How can a binder cover a greasy patch of helix while satisfying the charges around it? At this site the target's M59, F62, V87, L92 and L95 offer nonpolar surface, flanked by D55, K56, E63 and D91, which are costly to shield from water without a polar partner. The target is a pentatricopeptide repeat superfamily protein from fabids, or possibly one domain of it.

Target sequence: MGFHSQVFVVSAVIDAYAKCGDIGSARMTFSQSFRSGDVVIYNAMIMACAHHGLDKEAMGIFEKMKLARIKPSQATYVSVISACGHVGQVDLGRLLFESMNSDSKMETISEDIYGCIVDMLSRSGYLEDARQMIEGMPYTPWPAILRSLLSGCRIHGNIELGEWTAKRLVQLVPENDVPYVLLSKVYSEGGSWEDATKIRREMIERGVLKNTGYSWIEV

The binder is a 120-residue nanobody, numbered sequentially along its chain rather than by an antibody scheme.

Starting design: QVQLQESGGGLVQPGGSLRLSCAASGSTISGYDVGWYRQDPGKGRELVALILDDGLAFYAGSVKGRFTISRDNAKNTVYLEMSSLKPEDTAVYYCNASYMRGGRRIGSFWGQGTQVTVSS

The two are predicted to dock like this:
């Protein structure tokens, strides 16, 4: 068992404490382990703080790692942008994204970063900005990132963008009922009951429910 | 409810320095996160510096190393020290105070802005 195995065990312990709701034990584990100087331990504690809505503590740990001259990784930025998303600190989340994007050593921004920035923007109601992020990224959109935007459209009542998003999601996962169900909710929650009925009928006509094993269409 | 008044803007030559002040009244700035934003005509406001209620500061890459944000809660004021100013720093500068409780943004208050012009 080598040094790298110890680091991953410690990070897993921090994550486990945070998921059990015991942020105090996560902090204690971090305080006993941060001297290793390993970015993975810092990332684990930042994400633990993000999970608990402790955005200021997450930012404090991020600053501590920079003062200790530990170079932030893309996983670090996933953690701090997620912390921003949890508390609606959109402007800080954008600033962190742009800070990473201007670093010449991070020339290829990962899918995880785009997923987390789109999720933050969508959750906070910046839906057009989220769409522009999806259109500008150097990746073909994947189902999870489109689901994030579609869920944001439902929450914030954006029917037009919900239609745009659902169309693309159907093209990627044509046998999946999720885009039809979510778009139906966008329509019904926006008061467009006739359109909600139409999209549900379209799902049935395309045979989308044949793989569920349940009588989902009886609504 | 907090009210914000910016001051310290003006005309400066490239390479010059300015100090902007965001004076709060009606309530203490203590407990607020305060950001300096700038806006070019016809564009949205860009966050250039943010200071949290505990004093931790963040900067946009375009101003890092040239701008310093600080807070003096006893004077109920947040400052932006700007040095090595460039023509692209020309904008209206606004301060914004926001307050978070229980993971929710409870309020967001803007000043009226102060013009900074860096002329060649």
């Amino acid at each position: 068992m080598g040094f790298h195995s110890q680091v991953f065990v410690v990070s897993a312990v921090i994550d486990a404490y945070a998921k059990c709701g015991d942020i105090g034990s996560a902090r204690m584990t971090f305080s006993q382990s941060f001297r290793s100087g390993d970015v993975v331990i810092y990332n684990a504690m930042i994400m633990a703080c993000a999970h608990h809505g402790l955005d200021k503590e997450a930012m404090g740990i991020f600053e501590k790692m920079k003062l200790a001259r530990i170079k932030p990784s893309q996983a670090t930025y996933v953690s701090v942008i997620s912390a921003c998303g949890h508390v609606g600190q959109v402007d800080l989340g954008r600033l962190l994204f742009e800070s990473m994007n201007s670093d010449s050593k991070m020339e290829t921004i990962s899918e995880d970063i785009y997923g987390c920035i789109v999720d933050m923007l969508s959750r906070s109601g910046y839906l057009e900005d989220a769409r522009q992020m999806i259109e500008g990224m150097p990746y073909t959109p994947w189902p999870a990132i489109l689901r994030s935007l579609l869920s944001g459209c439902r929450i914030h009542g954006n029917i037009e963008l919900g239609e745009w998003t659902a169309k693309r999601l159907v093209q990627l996962v044509p046998e999946n009922d999720v885009p039809y169900v979510l778009l139906s909710k966008v329509y019904s929650e926006g008061g467009s009951w006739e359109d909600a009925t139409k999209i549900r009928r379209e799902m049935i006509e395309r045979g989308v429910l044949k793989n569920t094993g349940y009588s989902w269409i009886e609504v | 409810q907090v009210q914000l008044q910016e001051s310290g803007g003006g005309l400066v030559q490239p390479g010059g320095s300015l100090r902007l002040s965001c004076a709060a009244s009606g309530s203490t700035i203590s407990g607020y996160d305060v950001g300096w934003y700038r806006q070019d005509p016809g564009k949205g406001r860009e966050l250039v510096a943010l200071i949290l209620d505990d004093g931790l500061a963040f900067y946009a890459g375009s101003v890092k190393g040239r701008f310093t944000i600080s807070r003096d809660n006893a004077k109920n004021t947040v400052y932006l020290e700007m040095s090595s100013l460039k023509p692209e720093d020309t904008a209206v500068y606004y301060c914004n105070a926001s307050y978070m409780r229980g993971g929710r943004r409870i309020g967001s208050f803007w000043g009226q802005g102060t013009q900074v012009t860096v002329s060649s």

At the start, binder L50, L52, L56 and F58 in CDR2 cover the nonpolar patch, while D33 and D53 form salt bridges with target K56. Framework residues Y37 and L47 meet target D91, and CDR3 reaches target V87 and Q89. Every structure and verdict here comes from computation, with no affinity measured. Each variant is built on and compared with the working design, the best so far, and substitutions always refer to the binder.

Q: Binder M100, in CDR3, rests against target V87 and Q89. What is the expected binding outcome of M100Y?

A: Probably diminished binding. The variant has no reliable modelled pose, so its contacts are unknown. A flexible methionine may fit this helix-to-loop junction better than a rigid ring does.

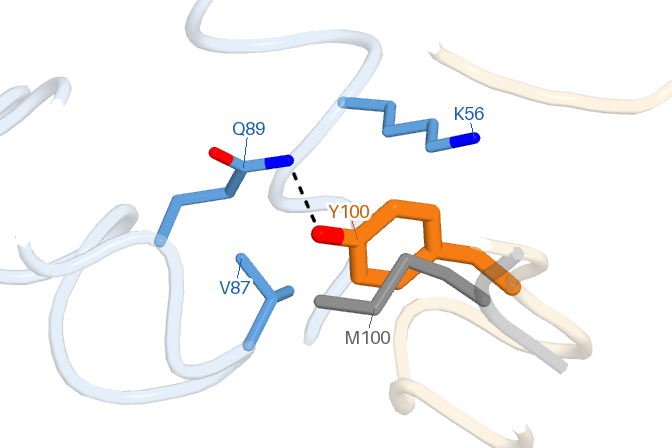
M100Y near target K56, V87 and Q89, with the old side chain gray, the new one orange and target residues blue. Each close-up shows one of several predicted models, with close polar atoms joined by dashes; the text follows the consensus of the predictions, so the two can differ.

Q: Binder D33, in CDR1, forms a salt bridge with target K56. In predicted binding, is D33N an improvement or a regression?

A: A regression, with the binder's placement left uncertain. Asparagine keeps the size of aspartate but drops its charge, suggesting that attraction to the lysine helps hold the starting design in place.

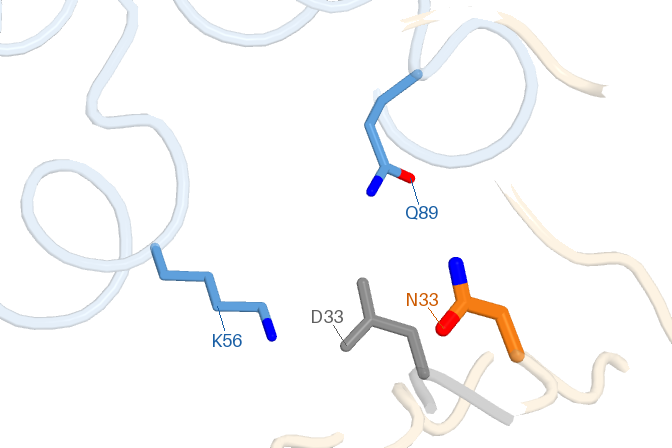
D33N beside target K56 and Q89.

Q: Does combining D33N and M100Y, at the residues that meet target K56 and target V87 and Q89 respectively, weaken or strengthen the modelled association?

A: It weakens it, and no dependable pose emerges. Each substitution is unfavorable alone, and there is no sign that either compensates for the other.

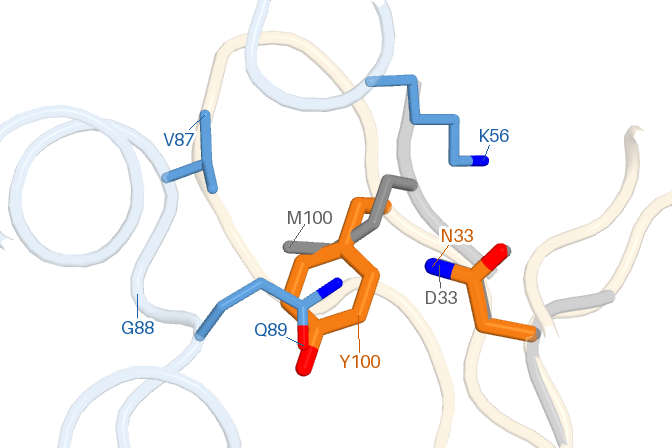
D33N and M100Y laid onto the earlier design's pose, near target K56, V87, G88 and Q89.

Q: Binder F58, in CDR2, lies against target M59, F62 and L92. How is F58S expected to affect binding?

A: Binding probably diminishes. The complex is too uncertain to read contacts from, but a small, polar serine would presumably leave bare the nonpolar surface that the ring covers.

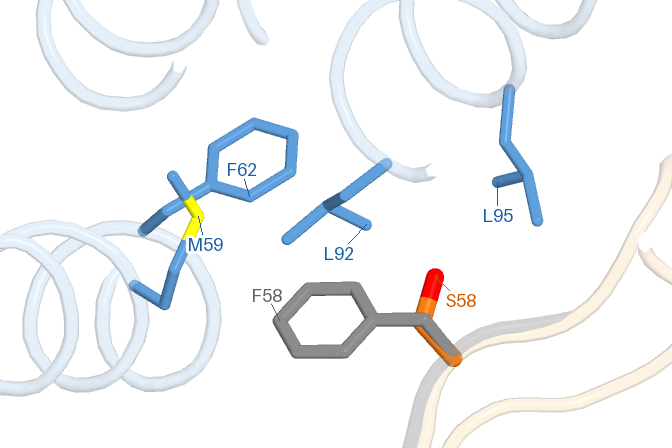
F58S laid onto the earlier design's pose, facing target M59, F62, L92 and L95.

Q: Binder L56, in CDR2, touches target M59 and E63, near where F58 meets target M59, F62 and L92. Is L56M with F58Y a predicted improvement or regression?

A: A regression, without a trustworthy pose. Tyrosine may bring a hydroxyl into greasy surroundings, or methionine may fit less well than leucine. Their effects cannot be separated here.

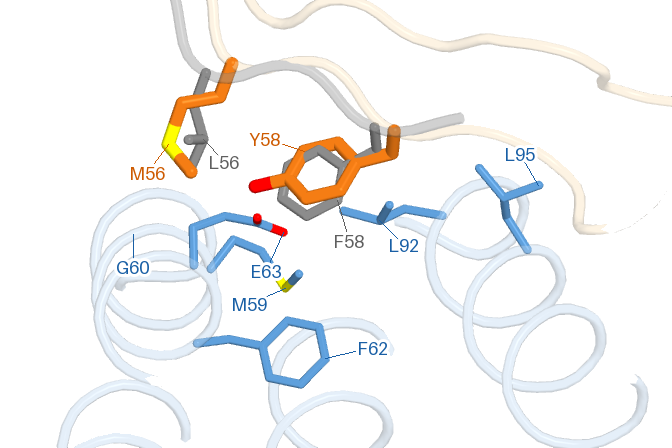
L56M and F58Y with target M59, F62, E63 and L92.

Q: Binder L52, in CDR2, contacts target M59. Does L52Y weaken or strengthen the predicted association?

A: It weakens it, and the binder finds no well-defined position. The larger ring may be hard to accommodate in the starting design, though there are no contacts to confirm that.

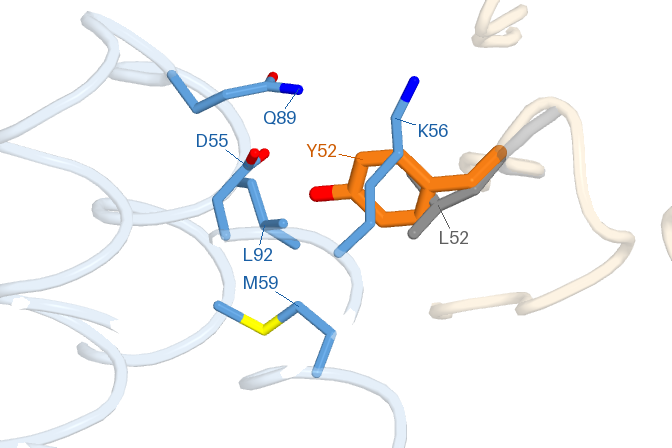
L52Y laid onto the earlier design's pose, among target D55, K56, M59, Q89 and L92.

Q: Binder R105, in CDR3, only grazes target V87 and G88. What should be expected for binding with R105K?

A: Probably diminished binding, with an unresolved pose. The positive charge is retained, so arginine's shape or hydrogen bonding may matter, but such faint contact does not explain the result.

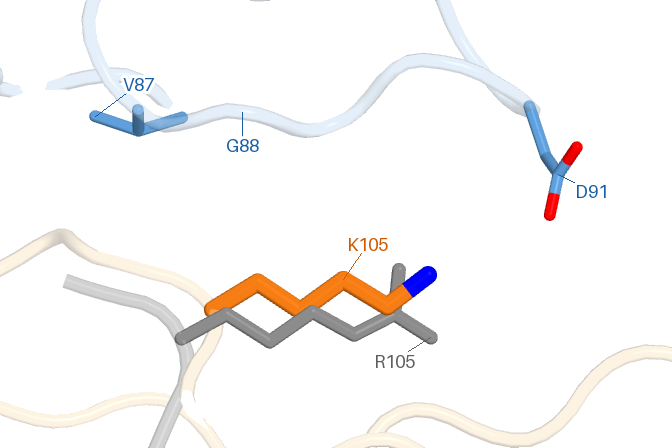
R105K near target V87, G88 and D91.

Q: Binder D54, in CDR2, has no lasting contact with the target. For modelled binding, is D54Q a step forward or back?

A: A large step forward. Q54 lies along target K56 and hydrogen bonds to its backbone, and binder L52 now touches K56 too. Glutamine is longer than aspartate and can donate a hydrogen bond, which likely lets an idle position anchor the loop. D54Q enters the working design.

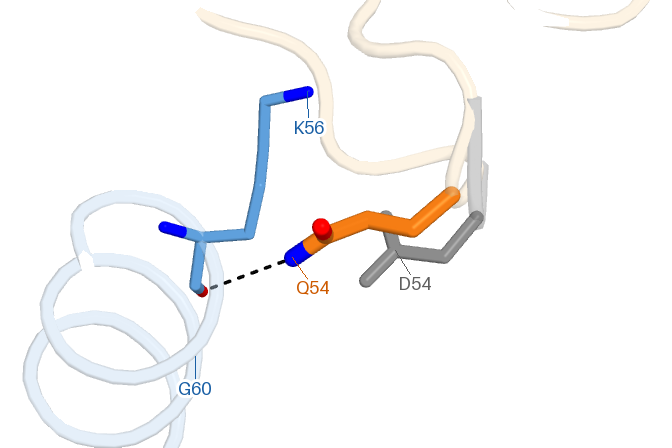
D54Q beside target K56 and G60.

Q: In the new working design, binder F58 contacts target L96 as well as M59, F62 and L92. Does F58V loosen or tighten the predicted association?

A: It loosens it greatly, leaving no credible pose. Valine is nonpolar, but probably too short to span these target side chains.

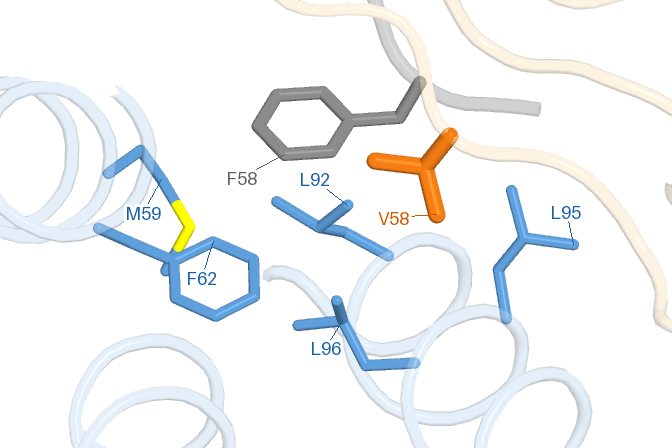
F58V facing target M59, F62, L92, L95 and L96.

Q: What is the expected binding outcome of F58L, which replaces the same ring against target M59, F62, L92 and L96?

A: Probably much diminished binding, again with uncertain placement. Serine, valine and leucine all fall short, which suggests that the patch needs the breadth and flatness of a ring as well as a greasy partner.

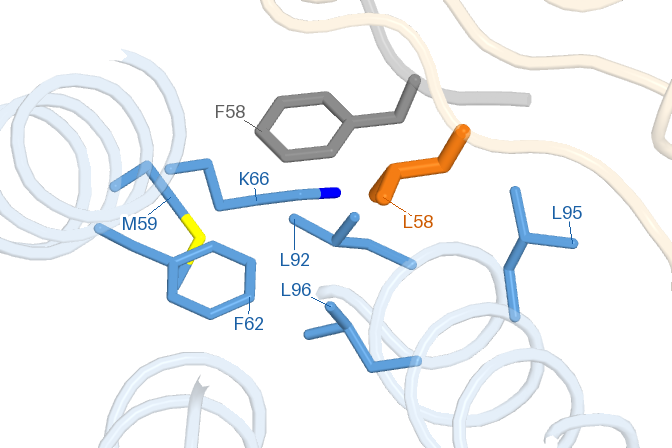
F58L with target M59, F62, L92, L95 and L96.

Q: Binder Y59, in CDR2, just brushes target L95. In predicted binding, is Y59F an improvement or a regression?

A: Neither; it performs on par, and the working design stays as it is. F59 brushes L95 just as lightly. Elsewhere, binder R105 gains a backbone-to-backbone hydrogen bond with target V87, while binder K64 loses a salt bridge with target D103. The hydroxyl appears dispensable.

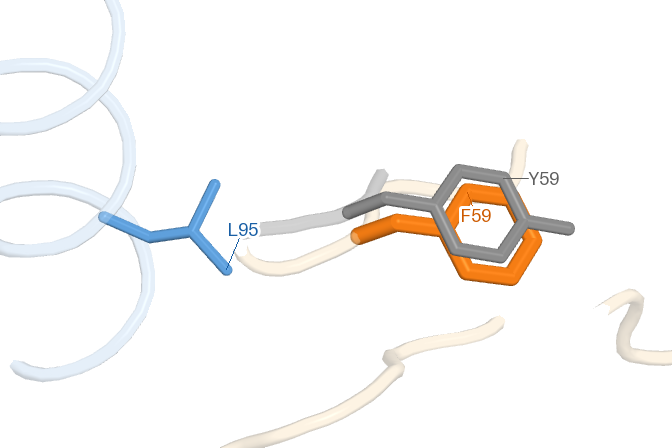
Y59F next to target L95.

Q: Does Y59P, at that same glancing contact with target L95, weaken or strengthen the computed association?

A: It does neither and is not carried forward. Proline still skims L95, the same backbone bond appears and the same salt bridge disappears, and binder R105 also settles against target Q89. Even the ring seems unnecessary here, probably because this side chain covers so little of the target.

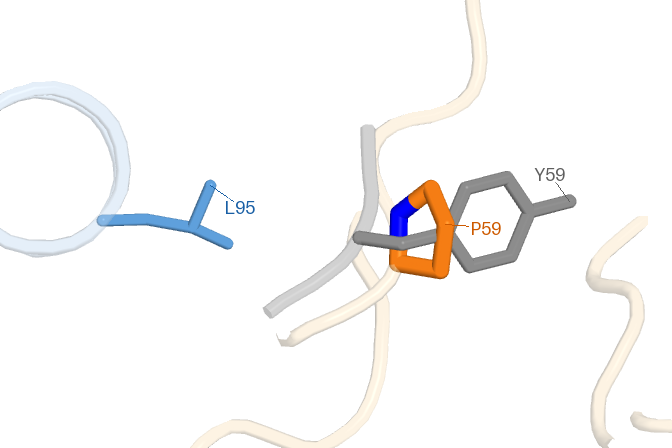
Y59P next to target L95.

Q: Binder L56 sits against target M59 and E63. What is the likely effect of L56A on predicted binding?

A: Probably diminished binding. A56 keeps no consistent contact with the target. A methyl group seems too short to reach the methionine and the nonpolar stem of the glutamate.

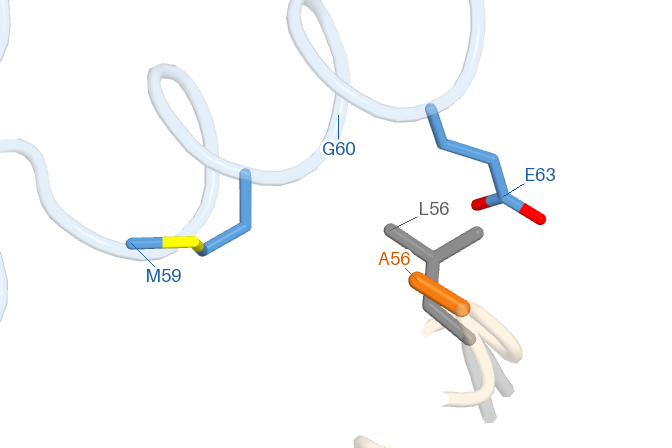
L56A opposite target M59, G60 and E63.

Q: Binder D53, in CDR2, forms a salt bridge with target K56, while L56 meets target M59 and E63. Is D53E with L56D a predicted gain or loss in binding?

A: A large loss, with no reliable pose. An aspartate at binder position 56 would trade nonpolar contact for a negative charge near target E63, and the longer E53 might disturb the salt bridge. Neither substitution is tested alone, so the cause remains open.

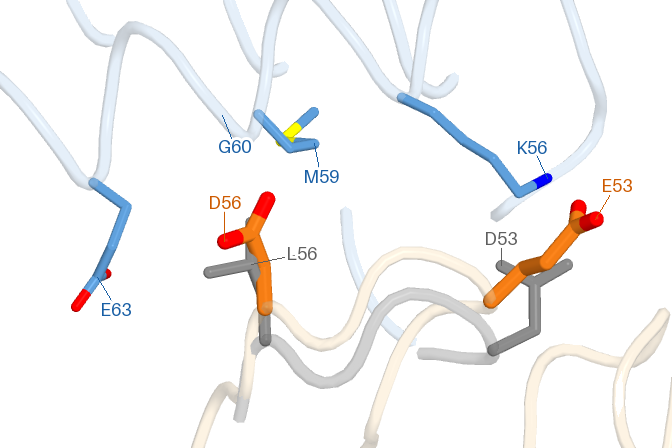
D53E and L56D near target K56, M59, G60 and E63.

Q: Binder G103, in CDR3, makes only fleeting contact with target H86 and V87. Does G103M weaken or strengthen the modelled association?

A: It weakens it, although M103 reaches target G53. Binder R105 gains its backbone bond to target V87, and binder K64 loses its salt bridge to target D103. Both changes also occur in the neutral Y59 variants, so the contacts do not explain the decline. The loop may need glycine's flexibility.

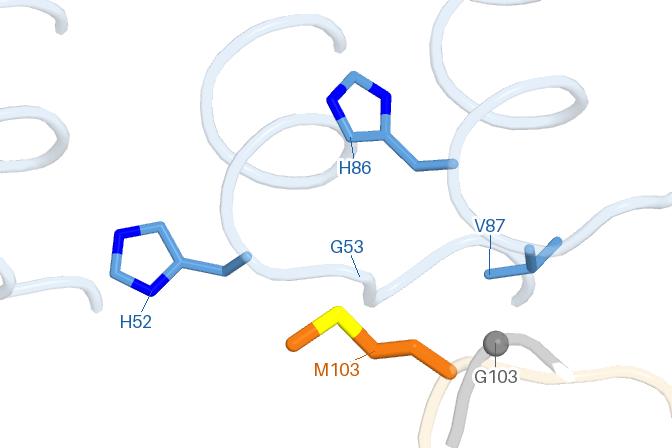
G103M among target H52, G53, H86 and V87.

Q: With Q54 in place, binder L52 touches target K56 and M59. What is the expected binding outcome of L52Y in this setting?

A: Probably improved binding. Y52 keeps those contacts, extends to target L92 and hydrogen bonds to target D55. That apparently outweighs the loss of hydrogen bonds from binder D33 to target Q89 and from binder Q54 to the target K56 backbone.

The same substitution is unfavorable in the starting design, which differs only by D54Q. Glutamine may seat the loop so that the ring meets nonpolar surface while its hydroxyl reaches the acid. L52Y joins the working design.

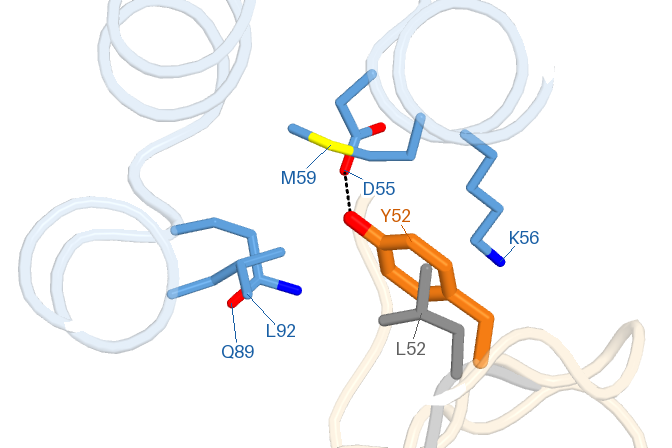
L52Y among target D55, K56, M59, Q89 and L92.

Q: Binder L50, in CDR2, contacts target L92, and L56 contacts target M59 and E63. In predicted binding, is L50F with L56I an improvement or a regression?

A: An improvement, and both substitutions are kept. F50 stays against L92, while I56 retains E63 but no longer touches M59. The ring may cover L92 more fully, or isoleucine may suit the loop, but the contacts show no clear gain and neither can be credited alone.

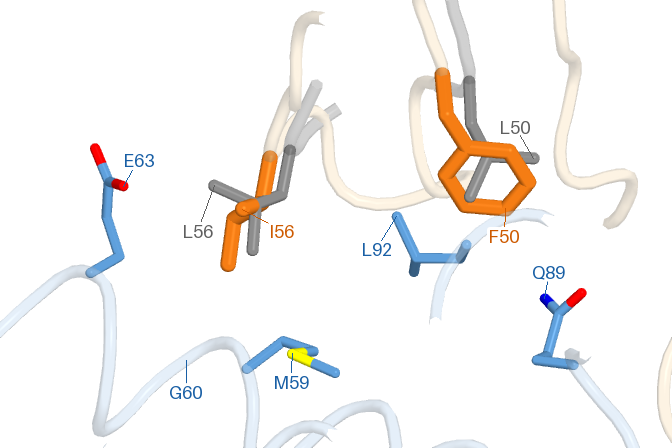
L50F and L56I near target M59, E63, Q89 and L92.

That variant is the best overall. It carries L50F, L52Y, D54Q and L56I, has a confidently modelled interface, and is predicted to bind far better than the starting design.

Final design: QVQLQESGGGLVQPGGSLRLSCAASGSTISGYDVGWYRQDPGKGRELVAFIYDQGIAFYAGSVKGRFTISRDNAKNTVYLEMSSLKPEDTAVYYCNASYMRGGRRIGSFWGQGTQVTVSS

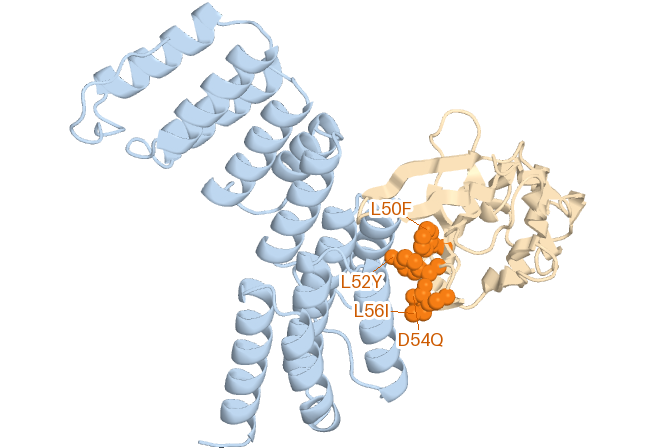
The whole final complex, with the target pale blue, the binder pale orange and the side chains that differ from the start as orange spheres.

For this target, the predictions favor a CDR2 rich in aromatic rings over the nonpolar patch. Binder F58 covers target M59, F62, L92 and L96, and no replacement tried matches it. F50 adds a ring against target L92, and position 56 appears to need a sizeable nonpolar side chain, leucine or isoleucine, beside target E63.

At the charged rim, the predictions favor polar groups with enough reach. Binder Q54 lies along target K56, its backbone hydrogen bond present again in the final model, and Y52 bonds to target D55, an advantage seen only with Q54. Binder D33 is preferred to asparagine in the starting design, though its salt bridge is not among the final contacts.

Framework Y37 and L47, never varied, hold target D91 and L95. In CDR3, M100, R104 and R105 gather around target V87, and the predictions favor keeping M100, G103 and R105. Position 59 bonds to target S99 through its backbone and tolerates quite different side chains.

The predictions argue against shrinking binder positions 56 or 58, putting tyrosine at 100 or methionine at 103, and pairing an acid at 56 with D53E.